# Changing an antibody Fv against sulfurtransferase TusA

Target, sulfurtransferase TusA: MATVTPDKTLDTSGLNCPLPVLKTKKALEELQPGQILEVISTDPGSKADIPAFCQRTGHELVEMVEEGGKYIYYIRKKG

Starting Fv, numbered sequentially along each chain: VH: QVQLVQSGAEVKKPGASVKVSCKAFGYTSTEYLIHWVRQAPGQGLEWVGWIFMPDDLENYAQKFQGRVTMTRDTSISTAYMELSRLRSDDTAVYYCARKEFNRKMLDIWGQGTMVTVSS VL: DIQMTQSPSSVSASVGDRVTIACRASESIGSDLNWYQQRPGKAPQLLIYAASSLQSGVPSRFSGSGSGTDFTLTINSLQPEDFATYYCQQLYVTPATFGGGTKLEIK

This is the structural model for those sequences.
């Protein structure tokens, strides 16, 4: 399972592209640099969208877990 | 009536860049993505990428990473696709198509823009 | 990437015929399968979304079925305007991928 402890959890289950990414962006705005956001999605498209978002913004995708039809991302806010 | 109107045909030399526009008419919201799809003469459809209209969020096919840039100007309801370092196998009709949020379909297509790359 | 395989690549048929076109995904895409019609020199047009839902304005002679990996487009009682190329497409994951197309020709 995940090896990191998130500071905040965002559940985007049932939402499709681009809503998981949009909500992820907004949630990260509320965090301090170095804090970790856990993002839960049921949209398989998020496997491309979330990594691409992290690469573009400089936020670090620390870990991704795929389990039971869910895709769980651990994102560290860029300093 | 909702429609997408694209810029006109372009003829380019290898190594050049091209920028295609896609303007939306009859829309009351910016809550959609524009997908770009190309079709070489006599060939099938190939996905290039998408851009999210409300914000500068985009995703490109791996084949085009580093050569394609998608942008938008919401004040004129227009999306753009720029393809650089053109080569002859980039000759194709380039289509834009709309995807509404949370619907997995491309329901409205532009008329296409022919880009010809020849020396 | 999810590969979409269409068969046949072409079909010769007459007005009034029933035609079936197959599309197979390399892995399950649920029902996130679309069908498009492209007439020569024209942009593609959406026919079927979500595997079986008919887009507004599309004649009822078109129907779609399937889920998972195997999908079918059926055209009942072909009309002259149906002679075109048909593409399946998945929007389950990025990159979106299209089948190779099926050209429907008049016999």
């Amino acid at each position: 399972m995940a090896t990191v402890t998130p500071d905040k959890t965002l559940d985007t289950s049932g939402l499709n592209c681009p809503l998981p990414v949009l909500k992820t962006k907004k949630a990260l705005e509320e965090l301090q640099p170095g804090q970790i956001l856990e993002v839960i999605s049921t949209d398989p498209g998020s496997k491309a969208d979330i990594p691409a978002f992290c690469q573009r913004t400089g936020h670090e995708l620390v870990e991704m877990v795929e389990e039971g039809g869910k895709y769980i991302y651990y994102i560290r806010k860029k300093g | 009536q909702v429609q997408l109107v694209q810029s006109g045909a372009e003829v380019k030399k290898p190594g050049a860049s091209v920028k295609v526009s896609c303007k939306a008419f009859g829309y009351t919201s910016t809550e959609y993505l524009i997908h770009w799809v190309r079709q070489a003469p006599g060939q099938g459809l190939e996905w290039v990428g998408w851009i999210f209209m409300p914000d500068d969020l985009e995703n490109y096919a791996q084949k085009f990473q580093g050569r394609v840039t998608m942008t938008r100007d919401t004040s004129i309801s227009t999306a753009y696709m720029e393809l650089s370092r053109l080569r002859s196998d980039d000759t194709a009709v380039y289509y834009c198509a709309r995807k509404e949020f949370n619907r997995k379909m491309l329901d409205i297509w532009g008329q296409g823009t022919m880009v010809t790359v020849s020396s | 990437d999810i590969q979409m395989t269409q068969s046949p690549s072409s079909v010769s048929a007459s007005v009034g015929d029933r035609v079936t076109i197959a599309c197979r995904a390399s892995e399950s895409i649920g029902s996130d399968l679309n069908w498009y019609q492209q007439r020569p020199g024209k942009a593609p047009q959406l026919l079927i979304y979500a595997a079986s839902s008919l887009q507004s304005g599309v004649p009822s002679r078109f129907s779609g079925s399937g889920s998972g990996t195997d999908f079918t487009l059926t055209i009942n009682s072909l009309q002259p305007e149906d002679f075109a190329t048909y593409y399946c497409q998945q929007l389950y994951v990025t990159p979106a991928t299209f089948g190779g197309g099926t050209k429907l020709e008049i016999k």

Every structure and binding outcome here comes from computation, and none from experiment.

## 1. Heavy-chain L33R and F101I, light-chain Y92M

Combining heavy-chain L33R and F101I with light-chain Y92M gives a large predicted loss. In the starting design, heavy-chain L33 and F101 rest against target P18, and light-chain Y92 against target P44. The variant cannot be placed reliably on the target. A charged arginine may suit the nonpolar proline poorly, but any of the changes could be responsible. The starting design remains the current lead.

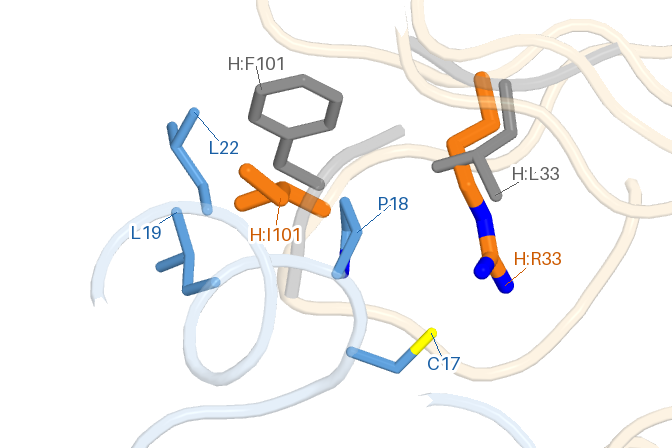
Heavy-chain F101I and L33R near target C17, P18, L19 and L22, with old side chains in gray, new ones in orange and target residues in blue. Throughout, dashed lines are the polar contacts of just the one model drawn; the text follows the consensus of the predictions, so the two can differ.

## 2. Heavy-chain F101M

Heavy-chain F101M, in CDR-H3, is predicted to be neutral. Phenylalanine contacts target P18, while methionine reaches both P18 and L19. A flexible hydrophobic side chain can apparently stand in for the ring, but the added contact brings no clear advantage, and F101 stays.

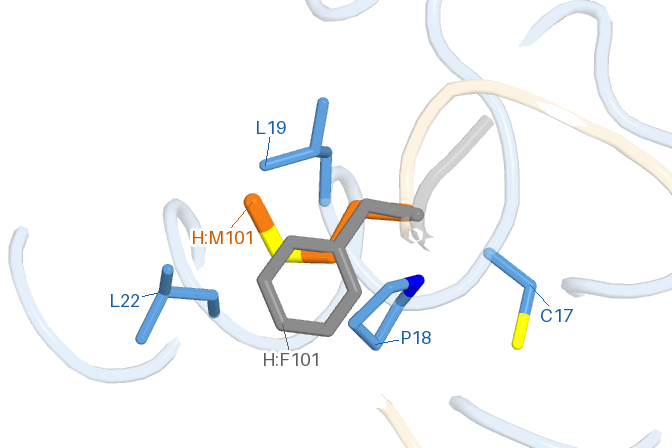
Heavy-chain F101M with target C17, P18, L19 and L22.

## 3. Heavy-chain W50M, F101L and N102F

With heavy-chain W50M, F101L and N102F, the Fv is expected to be a much weaker binder. Beforehand, W50 lies against target C17, F101 meets P18, and N102 grazes N16 and L19. No dependable model of the new complex emerges. Removing two aromatic rings may leave this target loop poorly covered, although the three effects cannot be separated. None is kept.

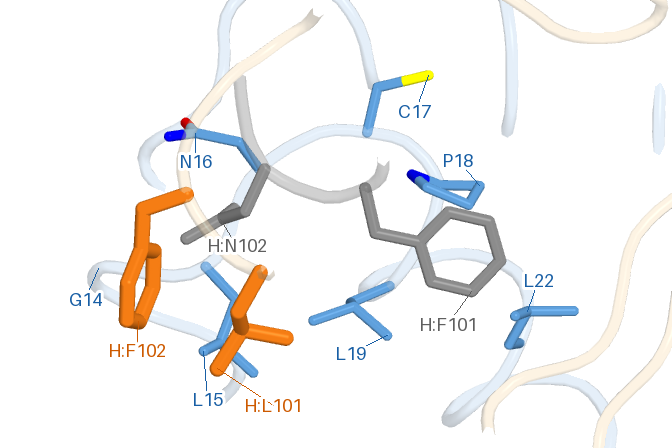
Heavy-chain N102F and F101L beside target G14 through L19 and L22.

## 4. Heavy-chain F52L

Heavy-chain F52L, in CDR-H2, is predicted to be beneficial. Leucine touches the same target residues as phenylalanine, P18 and L22, and the gains appear elsewhere in the heavy chain. D55 now meets target L22, F101 reaches target L19, and E58 adds a backbone hydrogen bond to target R56. The smaller side chain may let its neighbors settle closer while preserving the hydrophobic contact. This variant becomes the current lead.

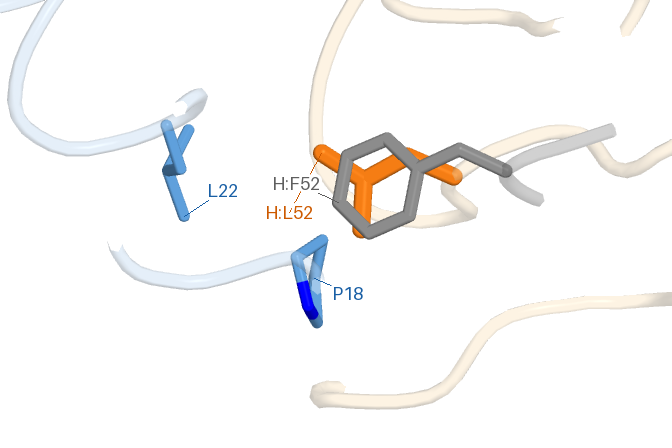
Heavy-chain F52L with target P18 and L22.

## 5. Heavy-chain M105E

The variant carrying heavy-chain M105E is predicted to bind more tightly. Neither methionine nor glutamate makes a lasting target contact from this CDR-H3 position, but heavy-chain N102 gains a backbone hydrogen bond to target N16. The benefit may therefore be indirect, arising from the shape of the antibody loop. E105 joins L52 in the current lead.

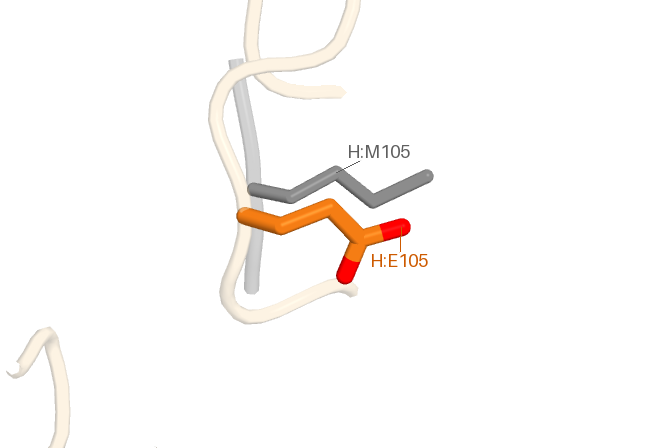
Heavy-chain M105E, with no target residue near enough to draw.

## 6. Heavy-chain F101H

Heavy-chain F101H is predicted to be strongly deleterious. In the current lead, phenylalanine spans target P18, L19 and L22, whereas histidine retains only L19. Since methionine is tolerated here in variant 2, the patch seems to need hydrophobic coverage, which a smaller, more polar ring supplies poorly. The change is dropped.

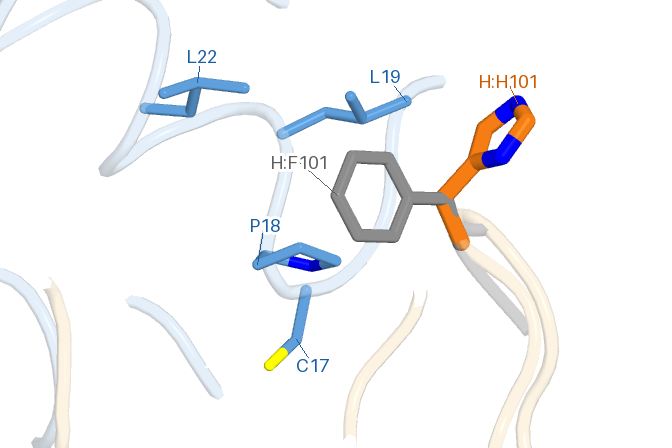
Heavy-chain F101H with target C17, P18, L19 and L22.

## 7. Heavy-chain P54S and R103Y, light-chain D32Y

Together, heavy-chain P54S and R103Y and light-chain D32Y produce a predicted loss. Heavy-chain S54 picks up a faint contact with target L22, and Y103 brushes target C17 as arginine does. Light-chain position 32 has no stable contact either way. Elsewhere, heavy-chain N59 loses its hydrogen bond to target D49, which may contribute but cannot be traced to one change. The current lead stands.

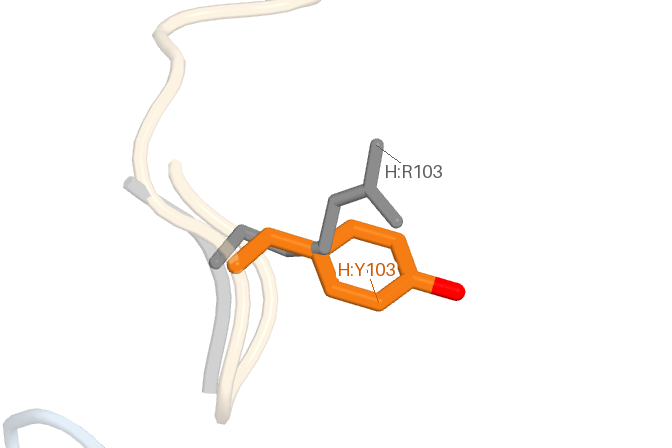
Heavy-chain R103Y, with no target residue within drawing range.

## 8. Heavy-chain K104N

With heavy-chain K104N, the Fv is predicted to bind more weakly. The CDR-H3 lysine lies along target N16 and forms a salt bridge with target D43. Asparagine, shorter and uncharged, keeps neither contact. Heavy-chain N102 also loses backbone hydrogen bonds to target N16 and C17, suggesting that lysine helps anchor the loop. K104 is retained.

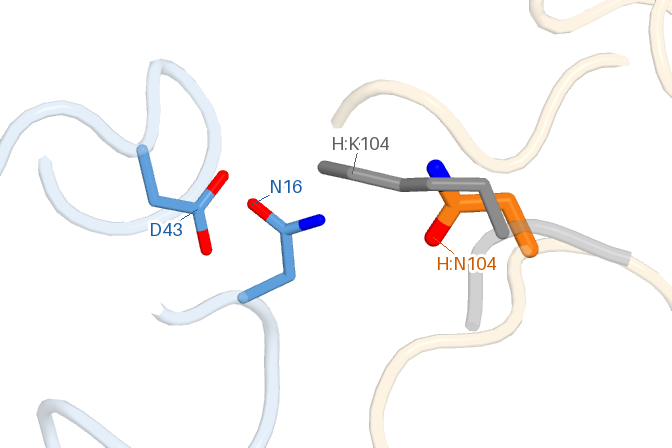
Heavy-chain K104N with target N16 and D43.

## 9. Heavy-chain E31D and L52F, light-chain T94K

A large predicted loss follows from heavy-chain E31D and L52F with light-chain T94K. In the current lead, heavy-chain E31 has no persistent contact, heavy-chain L52 meets target P18, and light-chain T94 skims target A48 and D49. The variant's placement is too uncertain to reveal new contacts. L52F undoes an earlier predicted gain, but that need not explain the whole decline. All three changes are discarded.

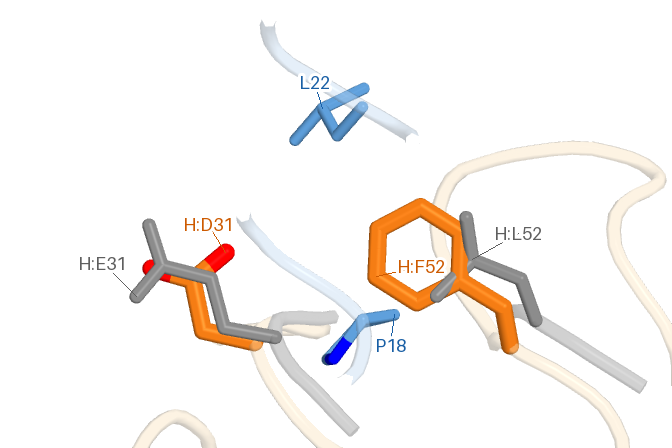
Heavy-chain L52F and E31D with target P18 and L22.

## 10. Heavy-chain E58D

Heavy-chain E58D leaves predicted binding about the same. Both acids form a salt bridge from CDR-H2 to R56 on a target helix. The long, flexible arginine can probably accommodate a partner one carbon shorter. The current lead keeps E58.

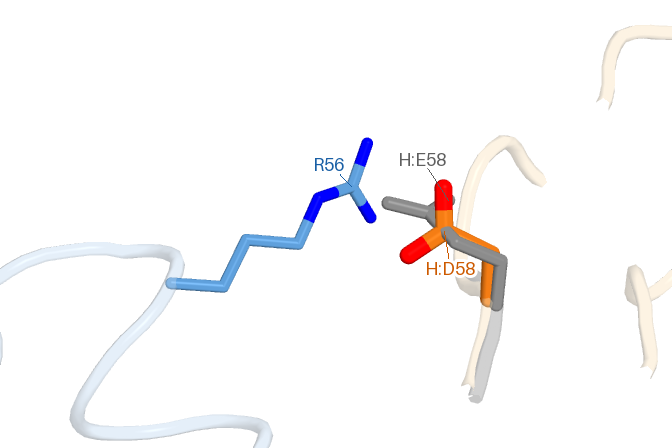
Heavy-chain E58D with target R56.

## 11. Heavy-chain R103K

The prediction for heavy-chain R103K is neutral. Arginine and lysine are both long and positively charged, and each makes only glancing contact with target C17. Arginine's guanidinium group appears to offer nothing special at this CDR-H3 position, but lysine is no improvement, so R103 stays.

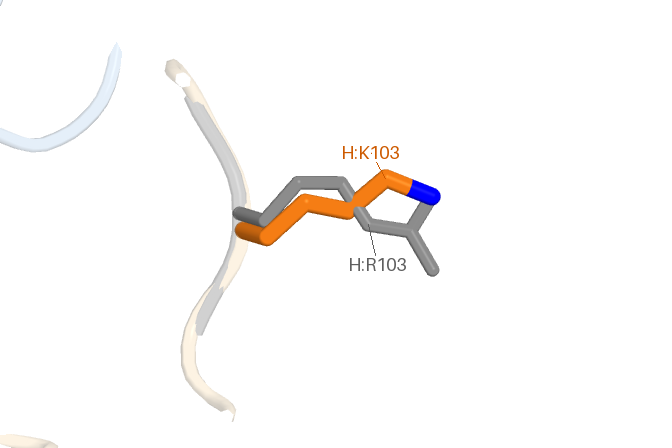
Heavy-chain R103K, with no target residue close enough to show.

## 12. Heavy-chain R103G

Heavy-chain R103G is expected to make a weaker binder. Only the marginal contact with target C17 disappears, which hardly explains the result. Given that lysine is tolerated, one possibility is that glycine makes CDR-H3 too flexible, and another is that the positive charge matters. The change is not adopted.

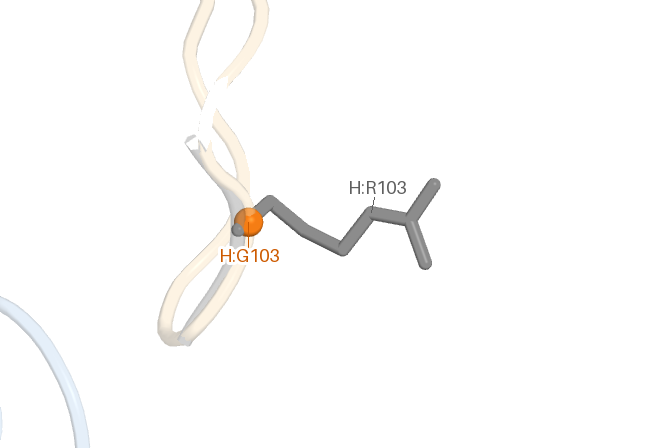
Heavy-chain R103G, with no target residue near enough to draw.

## 13. Heavy-chain N102Y

The heavy-chain N102Y variant is predicted to bind worse. Asparagine hydrogen-bonds to target N16 through both its backbone and its side chain, and pairs backbone to backbone with target C17. Tyrosine trades this network for contact with target L19, and heavy-chain K104 loses its salt bridge to target D43. The bulky ring probably disturbs a close polar fit between the loops. N102 remains.

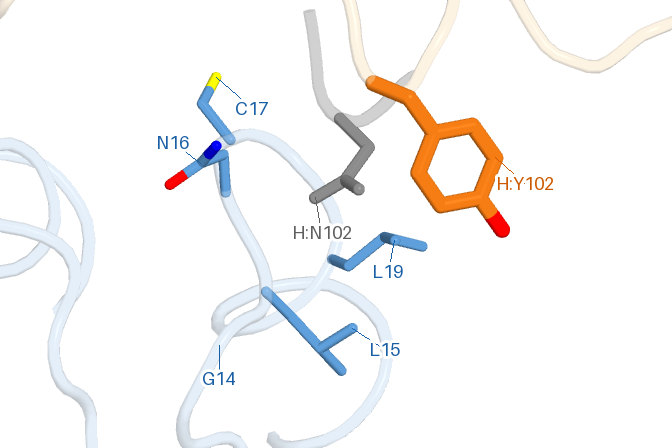
Heavy-chain N102Y with target G14, L15, N16, C17 and L19.

## 14. Heavy-chain L52V and F101Y, light-chain T94H

Combining heavy-chain L52V and F101Y with light-chain T94H gives a predicted gain. In the heavy chain, V52 preserves the contact with target P18, and Y101 covers target P18, L19 and L22 just as phenylalanine does. In CDR-L3, threonine's faint contact with target A48 and D49 gives way to a hydrogen bond from histidine to D49.

Histidine's longer reach toward the carboxylate is a plausible contributor, but no variant tests it alone. The gain comes despite heavy-chain L57 losing contact with target F53. All three changes enter the current lead.

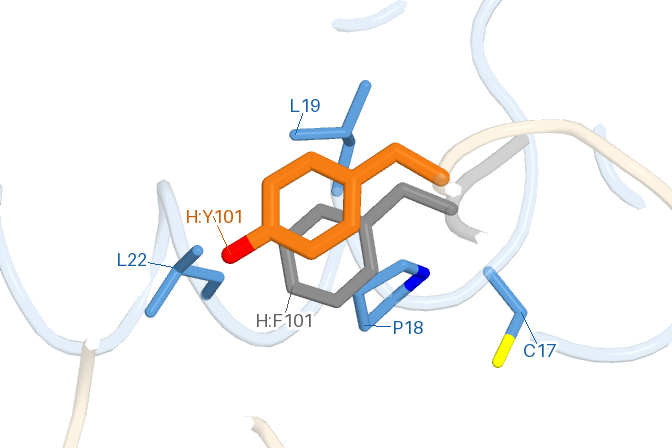
Heavy-chain F101Y with target C17, P18, L19 and L22.

## 15. Heavy-chain N59F

With heavy-chain N59F, the Fv is expected to be a stronger binder. This CDR-H2 asparagine hydrogen-bonds to target D49 in the starting design but only grazes it in the current lead. Phenylalanine lies against D49 and A52 on the target helix, and heavy-chain L57 regains contact with target F53. With light-chain H94 now supplying a polar partner for D49, position 59 may be more useful for covering the helix surface. F59 is carried forward.

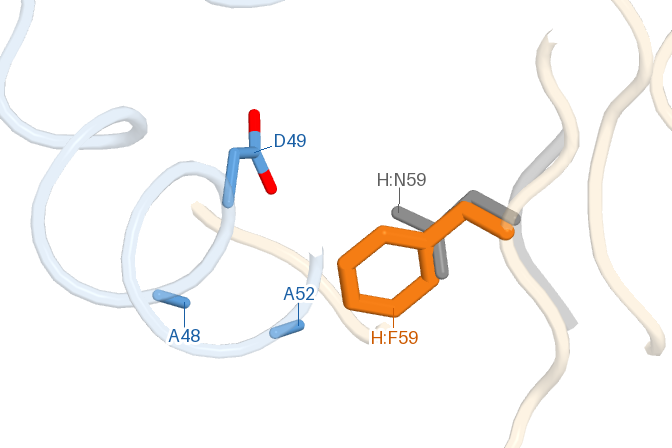
Heavy-chain N59F with target A48, D49 and A52.

## 16. Heavy-chain L33K

Heavy-chain L33K, in CDR-H1, brings a large predicted loss. Leucine touches target P18, and lysine touches both C17 and P18. However, heavy-chain W50 loses its own contact with C17, and heavy-chain D55 loses a salt bridge to target K26. Lysine may crowd the tryptophan while burying a charge in nonpolar surroundings, a reading also consistent with the arginine in variant 1. L33 is kept.

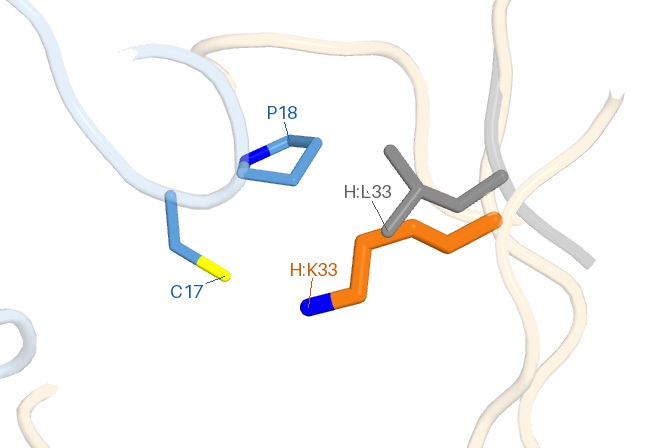
Heavy-chain L33K with target C17 and P18.

## 17. Heavy-chain K104L

The variant with heavy-chain K104L is predicted to bind far more weakly. Leucine gives up both the contact with target N16 and the salt bridge to target D43, and heavy-chain N102 loses its backbone hydrogen bond to N16. Neither a polar nor a hydrophobic replacement matches lysine, so its reach and positive charge probably both matter. The current lead is unchanged.

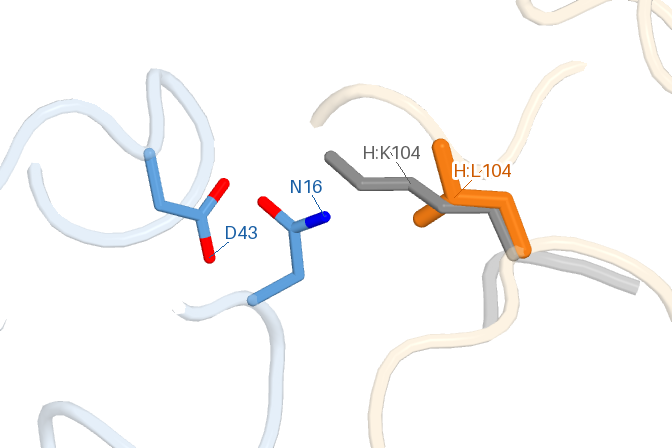
Heavy-chain K104L with target N16 and D43.

## The resulting design

The best design overall is variant 15, which carries heavy-chain F52V, N59F, F101Y and M105E and light-chain T94H. It is predicted to bind far better than the starting Fv, and its interface is modelled with confidence.

Final sequence: VH: QVQLVQSGAEVKKPGASVKVSCKAFGYTSTEYLIHWVRQAPGQGLEWVGWIVMPDDLEFYAQKFQGRVTMTRDTSISTAYMELSRLRSDDTAVYYCARKEYNRKELDIWGQGTMVTVSS VL: DIQMTQSPSSVSASVGDRVTIACRASESIGSDLNWYQQRPGKAPQLLIYAASSLQSGVPSRFSGSGSGTDFTLTINSLQPEDFATYYCQQLYVHPATFGGGTKLEIK

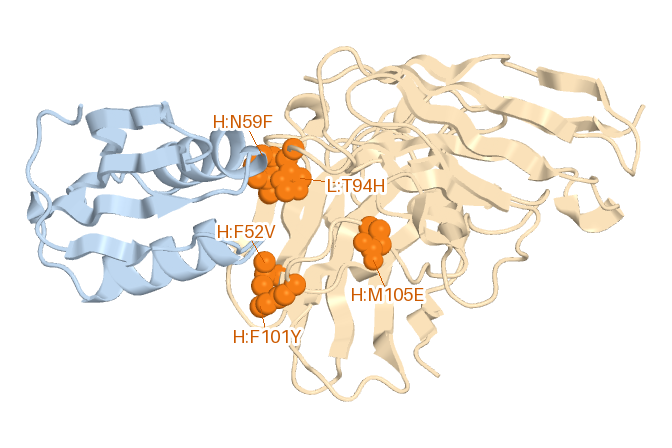
The whole final complex, with the target in pale blue, the binder in pale orange and side chains that differ from the start as orange spheres.

## What TusA wants from a binder

The predictions favor hydrophobic coverage of target C17, P18, L19, V21 and L22. The heavy chain provides it with leucine at 33 and 57, tryptophan at 50, a compact aliphatic residue at 52, and a large, mostly nonpolar side chain at 101, such as phenylalanine, tyrosine or methionine.

Beside that patch, they favor specific polar partners. Heavy-chain K99 and N102 hydrogen-bond to the backbone of the target loop, and heavy-chain K104 pairs with target D43. Glutamate at heavy-chain 105 seems to help indirectly.

Along the target helices, the favored design places an aromatic ring at heavy-chain 59 against D49 and A52, and a hydrogen-bond partner for D49 at light-chain 94. Heavy-chain D55 pairs with target K26, and either acid serves at heavy-chain 58, near target R56. Light-chain Y92 and V93 cover target P44 and G45.

The predictions argue against a positive charge at heavy-chain 33 and, in CDR-H3, against histidine at 101, a bulky ring at 102, glycine at 103 or an uncharged residue at 104. A new contact is a poor trade when it costs neighboring residues theirs.